Reading an antibody interface on a ribbon-helix-helix protein

Which part of this target stands out most? It is a glutamate near the start of the target's first long helix, because in the starting model it is the one residue that both antibody chains hold. The target is a ribbon-helix-helix domain-containing protein, and the binder is an antibody Fv, a heavy and a light variable domain. Every structure and outcome here is computed, and no experiment has yet checked any of them.

The target sequence is: MCEIYSGAEVELFALKSKSVRIDGVVTSVRLEAVFWKVIEDIASESDISVAEFLTRIYNEVIEKRGEVGNFTSLLRVACTTYLNGGQRISLS
The starting heavy and light sequences are: VH: DVQLQESGPSLVKPSQTLSLTCSVTGDDILFYFWSWIRKFPGNRLEYMGYVDLVSIAKYNPSLKSRISITRDTSKNQYYLDLNSVTTEDTATYYCANLNLDYWGQGTLVTVSA VL: DIVLTQSPATLSVTPGNSVSLSCRASQSVGSYLHWYQQKSHESPRLLIKYASTLESGIPSRFSGSGSGTDFTLSINSVETEDFGMYFCQQSKTRLLTFGGGTKLEIK

Backbone model:
Amino acid sequence: MCEIYSGAEVELFALKSKSVRIDGVVTSVRLEAVFWKVIEDIASESDISVAEFLTRIYNEVIEKRGEVGNFTSLLRVACTTYLNGGQRISLS
Amino acid sequence: DVQLQESGPSLVKPSQTLSLTCSVTGDDILFYFWSWIRKFPGNRLEYMGYVDLVSIAKYNPSLKSRISITRDTSKNQYYLDLNSVTTEDTATYYCANLNLDYWGQGTLVTVSA
Amino acid sequence: DIVLTQSPATLSVTPGNSVSLSCRASQSVGSYLHWYQQKSHESPRLLIKYASTLESGIPSRFSGSGSGTDFTLSINSVETEDFGMYFCQQSKTRLLTFGGGTKLEIK
């Protein structure tokens, strides 16, 4: 009987870091591979680069809230919202 | 609850730019998509376009050369600019979320000399 | 661009009778078709989402059916508060489109 390997799920969770320059400051972003794929899809749909996507999100959060806090957490929420058709996800 | 409120002029002269503001309360506009829709006097609805979570807009092709949708996340507002208006742009203008389950009350804009 | 064609344009009905409103898409939208009611001086109200799912708070006399290109909104035993405009709307694409509407009126 052949063994079944579940390597696909491991690959989705593989952490990948990318350095990005935001307003002259190099910032390292570490996310699971699945979220990088979603970010690439958002950027492609918006006709911008991944770097520009990250810069826009960062700057709008700073402008709105005065600080970013946990940037990777914000990016995961943005990805989840995008996958939900660009609509609010209710937690109630 | 999420609430949307349109504001702007009720009368605009032909050839001018119609500019409207949607103020959103009850949620942060930062990560969501937001729409503009209009209803003509004959009760026809037209989806005008949306602005996405990175402030990039997509437009109805029939309006593409005249329309701009932008947002200001610090004010929790998004905007409609419609250039070179004619009397055929007279309509009630609505802001809404992308799924169209939250709508503003609508604002009537009349284009008349 | 996905065109939605609604018929009839106007539908006159005596309260208590049942009616069906048609929406036809120029290309398949799958189940991404939604129905709205709009009464005079009000914003549109969502009735049916995803072709057949009744929105919370909408009376059970409303129902939706269809998929692909042909869709129907049905109203059993029309009540006087049901008169007004009815629109279909597709969300297969992010640039949404509306049907031309059906006016439901008394008589």
């Amino acid at each position: 009987m052949c063994e079944i390997y579940s390597g696909a799920e491991v690959e989705l969770f593989a952490l990948k870091s990318k350095s990005v320059r935001i307003d002259g400051v190099v910032t390292s972003v570490r996310l699971e591979a699945v979220f990088w794929k979603v970010i690439e899809d958002i950027a492609s749909e918006s006709d911008i680069s991944v770097a520009e996507f990250l810069t826009r999100i960062y700057n709008e959060v700073i402008e709105k809230r005065g600080e970013v806090g946990n940037f990777t957490s914000l990016l995961r929420v943005a990805c989840t919202t995008y996958l939900n058709g660009g609509q609010r996800i209710s937690l109630s | 609850d999420v609430q949307l409120q349109e504001s702007g002029p009720s009368l605009v002269k032909p050839s001018q730019t119609l500019s409207l503001t949607c103020s959103v309360t009850g949620d942060d506009i930062l990560f969501y998509f937001w729409s503009w829709i209009r209803k003509f006097p004959g009760n026809r609805l037209e989806y005008m376009g949306y602005v996405d979570l990175v402030s990039i807009a997509k437009y109805n092709p029939s309006l593409k050369s005249r329309i701009s949708i932008t947002r200001d996340t610090s004010k929790n507002q998004y905007y409609l600019d419609l250039n070179s208006v004619t009397t055929e742009d007279t309509a009630t203008y609505y802001c809404a979320n992308l799924n169209l389950d939250y709508w503003g009350q609508g604002t009537l804009v009349t284009v008349s000399a | 661009d996905i065109v939605l064609t609604q018929s009839p344009a106007t539908l006159s009905v005596t309260p208590g009778n049942s009616v069906s409103l048609s929406c036809r898409a120029s290309q398949s939208v799958g189940s991404y078709l939604h129905w709205y009611q709009q009464k005079s001086h009000e914003s549109p109200r969502l009735l049916i989402k995803y072709a057949s799912t009744l929105e919370s708070g909408i009376p059970s006399r409303f129902s939706g059916s269809g998929s692909g290109t042909d869709f129907t909104l049905s109203i059993n035993s029309v009540e006087t508060e049901d008169f007004g405009m009815y629109f279909c709307q597709q969300s297969k694409t992010r640039l949404l489109t509306f049907g031309g509407g059906t006016k439901l009126e008394i008589k």

How does the starting antibody sit on the target? Numbering simply runs along each chain as shown. The distinctive glutamate is target Glu45: light Arg94 forms a salt bridge with it, and heavy Lys58 hydrogen-bonds to its backbone and forms a salt bridge with target Asp47. Further along, heavy Phe31 lies among target Ile57, Val61, Leu74, Val77 and Ala78, a greasy patch between helices. At the far edge, heavy Asp27 pairs with target Arg88. This design is the first reference, and each step below is compared with the reference of the moment.

How would binding to the target shift if the binder took on heavy Leu30Tyr + heavy Phe33Ile? Both residues sit in the first heavy loop. Leu30 rests against target Glu60 and Val61, while Phe33 covers target Gly86 and shares a backbone-to-backbone hydrogen bond with it. Binding would probably weaken, so the reference stays. Tyr30 keeps its neighbors and adds a hydrogen bond to the backbone of target Ile57, but Ile33 only grazes Gly86. The salt bridge from heavy Asp28 to target Arg65 and the hydrogen bond from heavy Ser55 to Glu60 also go. Losing the aromatic ring at 33 may matter, though the pair cannot be separated here.

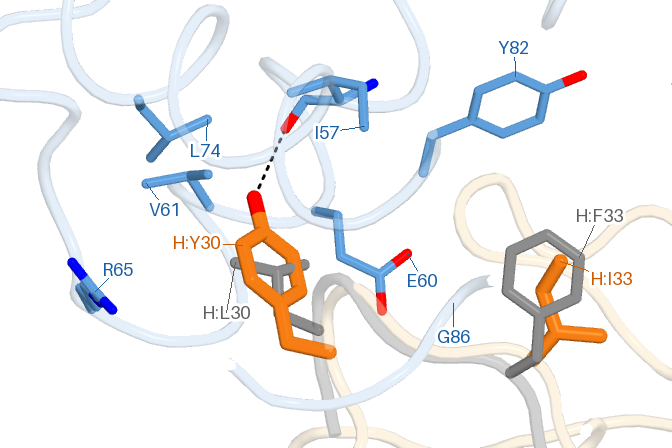
Heavy Leu30Tyr + heavy Phe33Ile beside target Ile57, Glu60, Val61, Arg65, Leu74, Tyr82 and Gly86, with old side chains gray, new ones orange and target residues blue. These views use one predicted model apiece and draw its polar contacts as dashes; the text follows the consensus of the predictions, so the two can differ.

Does heavy Tyr102Arg hurt or help the binder's binding to the target? Tyr102 is in the third heavy loop and has no lasting contact with the target. The prediction is neither, and the reference stays. Arg102 makes no lasting contact either, which probably explains why even a new positive charge goes unnoticed.

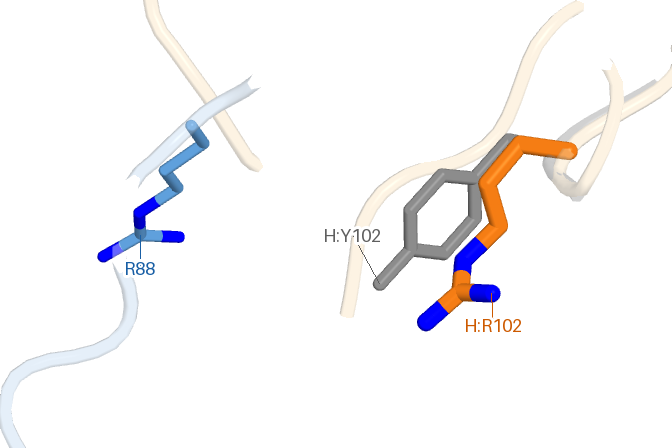
Heavy Tyr102Arg, with target Arg88 drawn.

Is binding to the target worse or better with heavy Leu30Phe + heavy Tyr102Asp? Leu30 touches target Glu60 and Val61, and Tyr102 touches nothing steadily. Neither: binding is predicted to be unchanged, and the reference stays. Phe30 keeps both neighbors and reaches target Ile57 as well, while Asp102 stays out of contact. Elsewhere, heavy Phe31 gives up Ile57, heavy Leu53 leaves target Ala78 and heavy Ser74 leaves target Glu63. One nonpolar side chain has replaced another at 30, and the gain and losses there may roughly cancel.

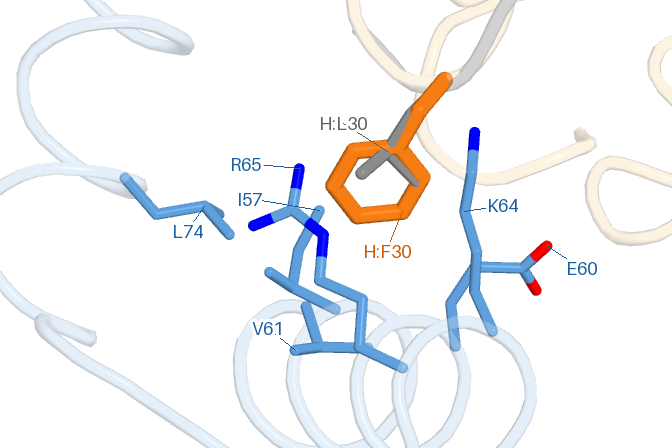
Heavy Leu30Phe, with target Ile57, Glu60, Val61, Lys64, Arg65 and Leu74 drawn.

Does the heavy Tyr50His + heavy Lys58Arg variant retain less affinity for the target than the reference? Both positions belong to the second heavy loop. Tyr50 has only a glancing touch on target Glu45, whereas Lys58 hydrogen-bonds to that residue's backbone and forms a salt bridge with target Asp47. Yes, it is predicted to retain less, and the reference stays. Arg58 keeps the hydrogen bond but loses the salt bridge, and His50 has no steady contact. Since arginine is also positive, charge alone does not account for the loss; the larger side chain may fit less well. The replacement at 50 could contribute too.

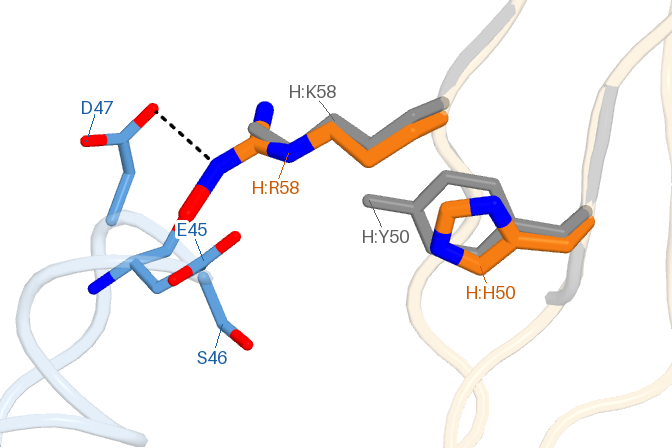
Heavy Lys58Arg + heavy Tyr50His, with target Glu45, Ser46 and Asp47 drawn.

How would binding to the target shift if the binder took on heavy Phe33Tyr? Phe33 covers target Gly86 and bonds to it backbone to backbone. Binding would probably not shift, and the reference stays. Tyr33 preserves both contacts, while heavy Leu53 trades target Ala78 for target Phe53. Tyrosine keeps the aromatic ring, which probably lets it stand in for phenylalanine here.

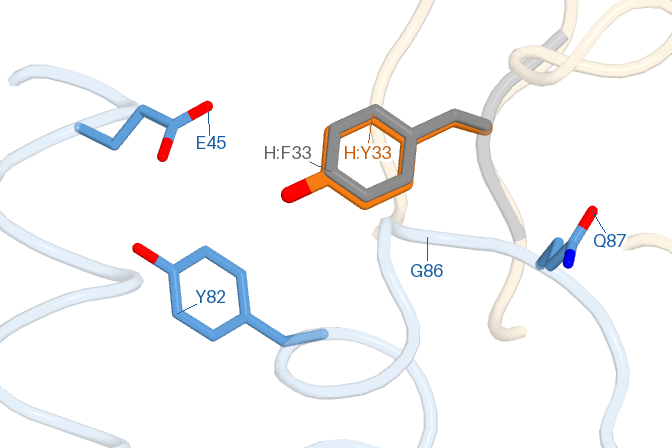
Heavy Phe33Tyr, with target Glu45, Tyr82, Gly86 and Gln87 drawn.

Does heavy Asn99Thr + light Arg94Glu hurt or help the binder's binding to the target? Asn99, in the third heavy loop, lies against target Gln87. Arg94, in the third light loop, forms the salt bridge with target Glu45. It hurts, and the predicted loss is large, so the reference stays. The model offers no trustworthy arrangement for this variant, so new contacts cannot be read. Glu94 would set a negative charge near the negative Glu45, a likely source of trouble, but the share due to Thr99 is unknown.

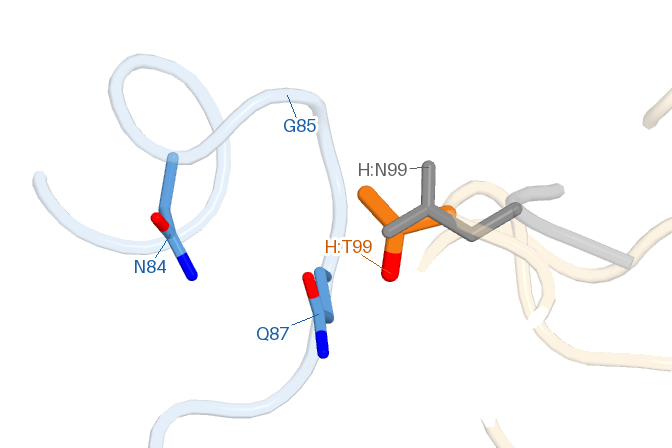
Heavy Asn99Thr, with target Asn84, Gly85 and Gln87 drawn.

Is binding to the target worse or better with heavy Ser55His? Ser55, in the second heavy loop, hydrogen-bonds to target Glu60. Neither; the prediction is no change, and the reference stays. His55 keeps the hydrogen bond and lies more fully against Glu60. Around it, heavy Leu53 swaps target Ala78 for Ile57, heavy Val54 gains target Ile48 and heavy Ile56 loses target Arg56. The polar link to Glu60 survives, and the other changes probably balance out.

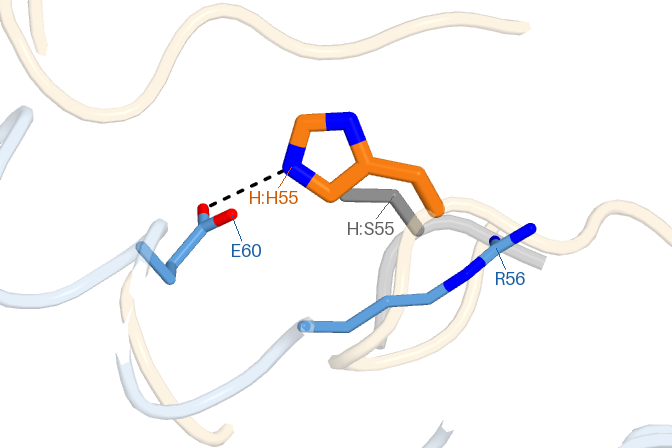
Heavy Ser55His, with target Arg56 and Glu60 drawn.

Does the heavy Ile56Tyr + light Arg94Ser variant retain less affinity for the target than the reference? Ile56, in the second heavy loop, nestles against target Ser46, Ile48 and Arg56, and light Arg94 holds Glu45. Yes, far less by prediction, and the reference stays. Again there is no dependable pose from which to read contacts. Serine carries no charge to pair with Glu45, which probably costs something; whether the bulkier Tyr56 adds to the damage cannot be told.

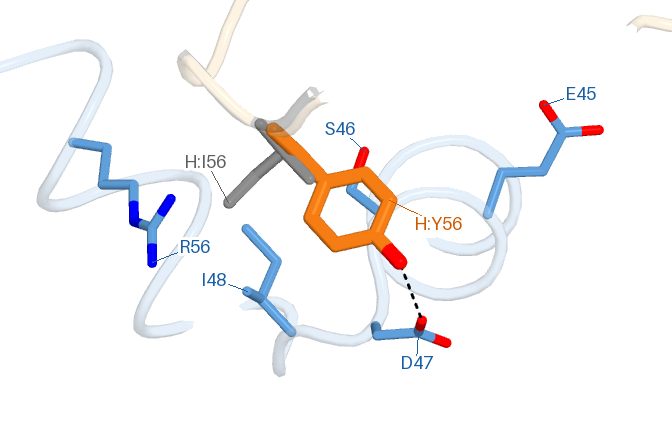
Heavy Ile56Tyr, with target Glu45, Ser46, Asp47, Ile48 and Arg56 drawn.

How would binding to the target shift if the binder took on heavy Phe31Lys + heavy Leu53Gly? Phe31 fills the patch formed by target Ile57, Val61, Leu74, Val77 and Ala78, and Leu53 also touches Ala78. Binding would probably weaken greatly, and the reference stays. The model cannot place this variant with confidence. The likely reason is lost greasy contact, since lysine brings a charge to a nonpolar patch and glycine has no side chain to offer. The two effects remain entangled.

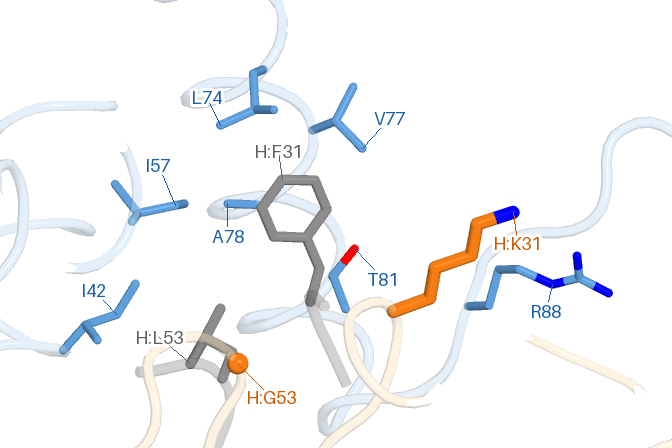
Heavy Phe31Lys + heavy Leu53Gly, with target Ile42, Ile57, Leu74, Val77, Ala78, Thr81 and Arg88 drawn.

Does light Arg94Phe hurt or help the binder's binding to the target? This replacement stands alone, and the old residue is the light chain's only listed contact, the salt bridge with target Glu45. It hurts, according to the prediction, and the reference stays. Phe94 finds no steady partner. Heavy Lys58 also loses its salt bridge with target Asp47, and heavy Leu53 and Ser74 lose their contacts with Ala78 and Glu63. Phenylalanine has no charge with which to answer Glu45, which is probably the root of the loss.

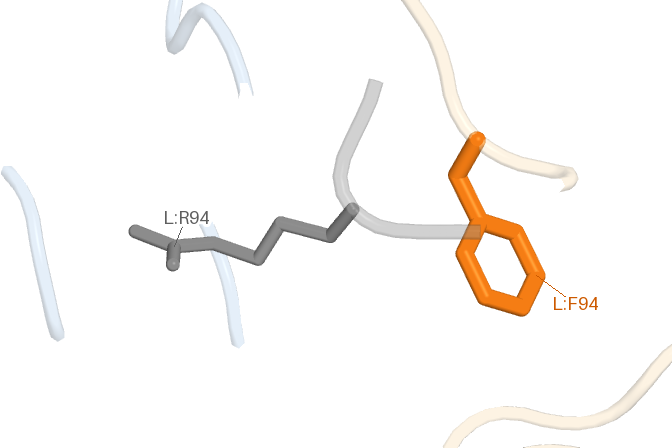
Light Arg94Phe, with the old binder laid onto the new pose; no target residue is close enough to be drawn.

Is binding to the target worse or better with heavy Leu30Tyr + light Arg94Tyr? Leu30 touches target Glu60 and Val61, and Arg94 pairs with Glu45. Worse, and much worse by prediction, so the reference stays. No reliable pose emerges, so the contacts are silent. Tyrosine at light 94 is another uncharged substitute facing Glu45, a probable part of the problem, while the effect of Tyr30 is not isolated.

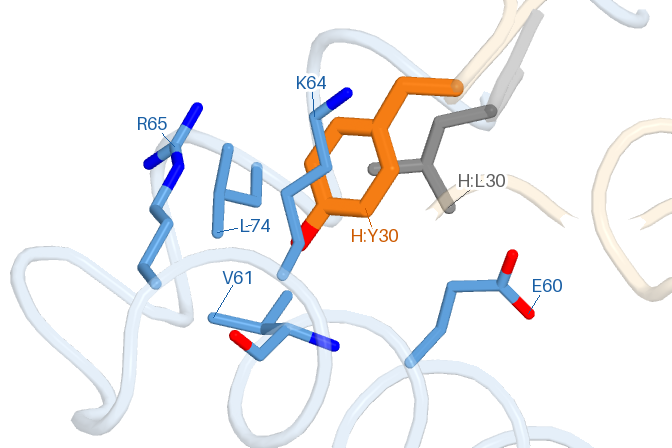
Heavy Leu30Tyr, with target Glu60, Val61, Lys64, Arg65 and Leu74 drawn.

Does the heavy Leu53Met variant retain less affinity for the target than the reference? Leu53, in the second heavy loop, reaches only target Ala78. No, it is predicted to hold more, and this variant becomes the reference. Met53 touches Ile57, Ala78, Thr81 and Tyr82 on the target. Methionine is longer and still nonpolar, which probably lets it cover more of this largely greasy surface.

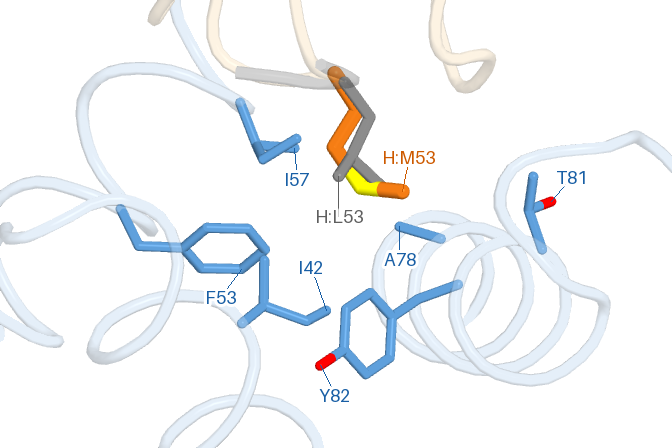
Heavy Leu53Met, with target Ile42, Phe53, Ile57, Ala78, Thr81 and Tyr82 drawn.

How would binding to the target shift if the binder, now carrying Met53, took on heavy Tyr32Lys + heavy Leu98Thr? Tyr32, in the first heavy loop, lies on target Thr81, Gln87 and Arg88. Leu98, in the third, only brushes Gly85. Binding would probably strengthen, and the pair joins the reference. Lys32 keeps Gln87 and Arg88 but not Thr81, and Thr98 grazes Gly85 and Gly86. Heavy Phe31 gains a contact with Val61, while heavy Asn97 loses its hydrogen bond to Gln87. These contacts do not explain the gain, especially with a lysine beside a like-charged arginine, and neither replacement can claim it.

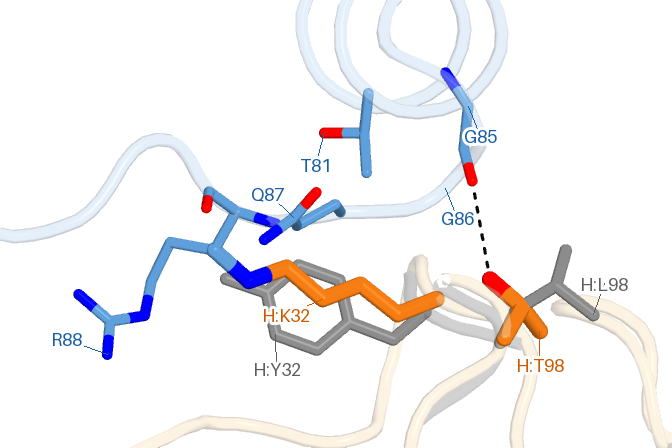
Heavy Tyr32Lys + heavy Leu98Thr, with target Thr81, Gly85, Gly86, Gln87 and Arg88 drawn.

Does heavy Leu30Glu + heavy Phe31Tyr hurt or help the binder's binding to the target? Leu30 still rests on target Glu60 and Val61, and Phe31 still occupies the greasy patch between helices. It hurts, with a large predicted loss, and the reference stays. Glu30 gains a salt bridge with target Lys64 but gives up Glu60 and Val61. Tyr31 touches only Ala78 and Thr81. Heavy Asp28 loses its own salt bridge with Lys64, and heavy Ser55 its hydrogen bond to Glu60. Putting more polar side chains where nonpolar ones sat is the likely cause, with the shares unresolved.

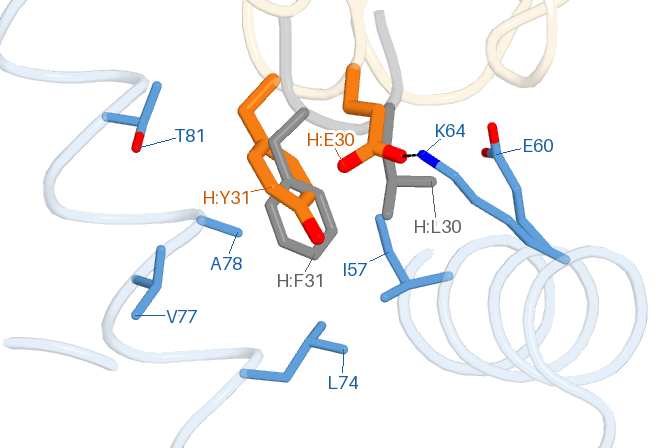
Heavy Phe31Tyr + heavy Leu30Glu, with target Ile57, Glu60, Lys64, Leu74, Val77, Ala78 and Thr81 drawn.

Is binding to the target worse or better with heavy Asp52Asn + heavy Ser55Asn? Both lie in the second heavy loop, where Asp52 hydrogen-bonds to target Ser46 and Ser55 to target Glu60. Better, by prediction, and the pair is carried forward. Asn52 keeps the bond to Ser46, while Asn55 merely skims Arg56 and Glu60. Heavy Asp28 gains contact with Lys64, and the backbone of heavy Thr73 loses its hydrogen bond to that residue. The contacts alone do not account for the gain; removing a negative charge at 52, near acidic target residues such as Glu45, may help.

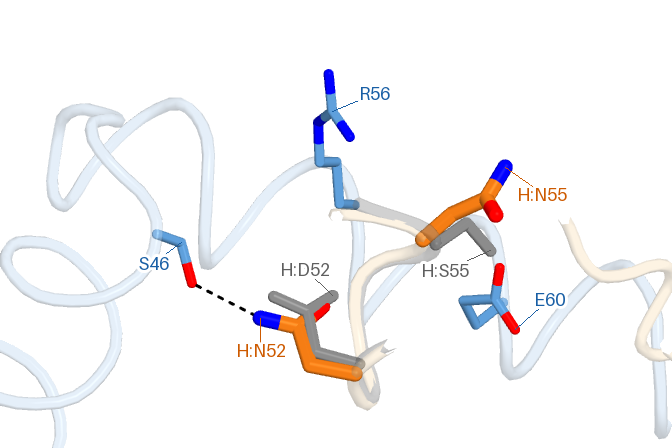
Heavy Ser55Asn + heavy Asp52Asn, with target Ser46, Arg56 and Glu60 drawn.

Which design comes out on top? It is the last reference, the starting antibody with heavy Tyr32Lys, Asp52Asn, Leu53Met, Ser55Asn and Leu98Thr, and it is predicted to bind far better than the start.

The final heavy and light sequences are: VH: DVQLQESGPSLVKPSQTLSLTCSVTGDDILFKFWSWIRKFPGNRLEYMGYVNMVNIAKYNPSLKSRISITRDTSKNQYYLDLNSVTTEDTATYYCANTNLDYWGQGTLVTVSA VL: DIVLTQSPATLSVTPGNSVSLSCRASQSVGSYLHWYQQKSHESPRLLIKYASTLESGIPSRFSGSGSGTDFTLSINSVETEDFGMYFCQQSKTRLLTFGGGTKLEIK

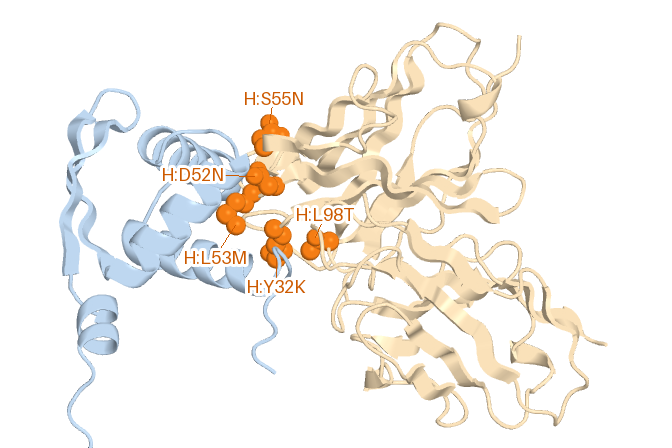
The whole final complex, with the target pale blue, the binder pale orange and the side chains that differ from the start shown as orange spheres.

What, then, does this target want from a binder? The predictions favor a nonpolar core flanked by well-placed charges. At the core, they favor an aromatic, nonpolar side chain at heavy 31, where lysine and tyrosine both appear in badly losing pairs, and a long nonpolar one at heavy 53, where methionine alone brings a gain. Heavy 30 accepts phenylalanine in place of leucine without predicted loss, while its tyrosine and glutamate variants lose only in company. Heavy 33 seems to want an aromatic ring: tyrosine serves as well as phenylalanine, and isoleucine belongs to a losing pair.

Where should charge go? Light 94 calls for a positive side chain facing target Glu45. Phenylalanine loses there alone, and glutamate, serine and tyrosine all sit in heavily losing pairs. Lysine at heavy 58 looks better kept than changed to arginine, though that test also altered heavy 50. At heavy 52 and 55, polar, uncharged asparagines are favored as a pair, and histidine at 55 is tolerated. Lysine at heavy 32 with threonine at 98 is favored too, for reasons the contacts leave open.

What is best avoided? The predictions speak against polar or charged groups in the greasy patch and against giving up the positive charge opposite Glu45. Heavy 102, out of contact, offers little to gain or lose.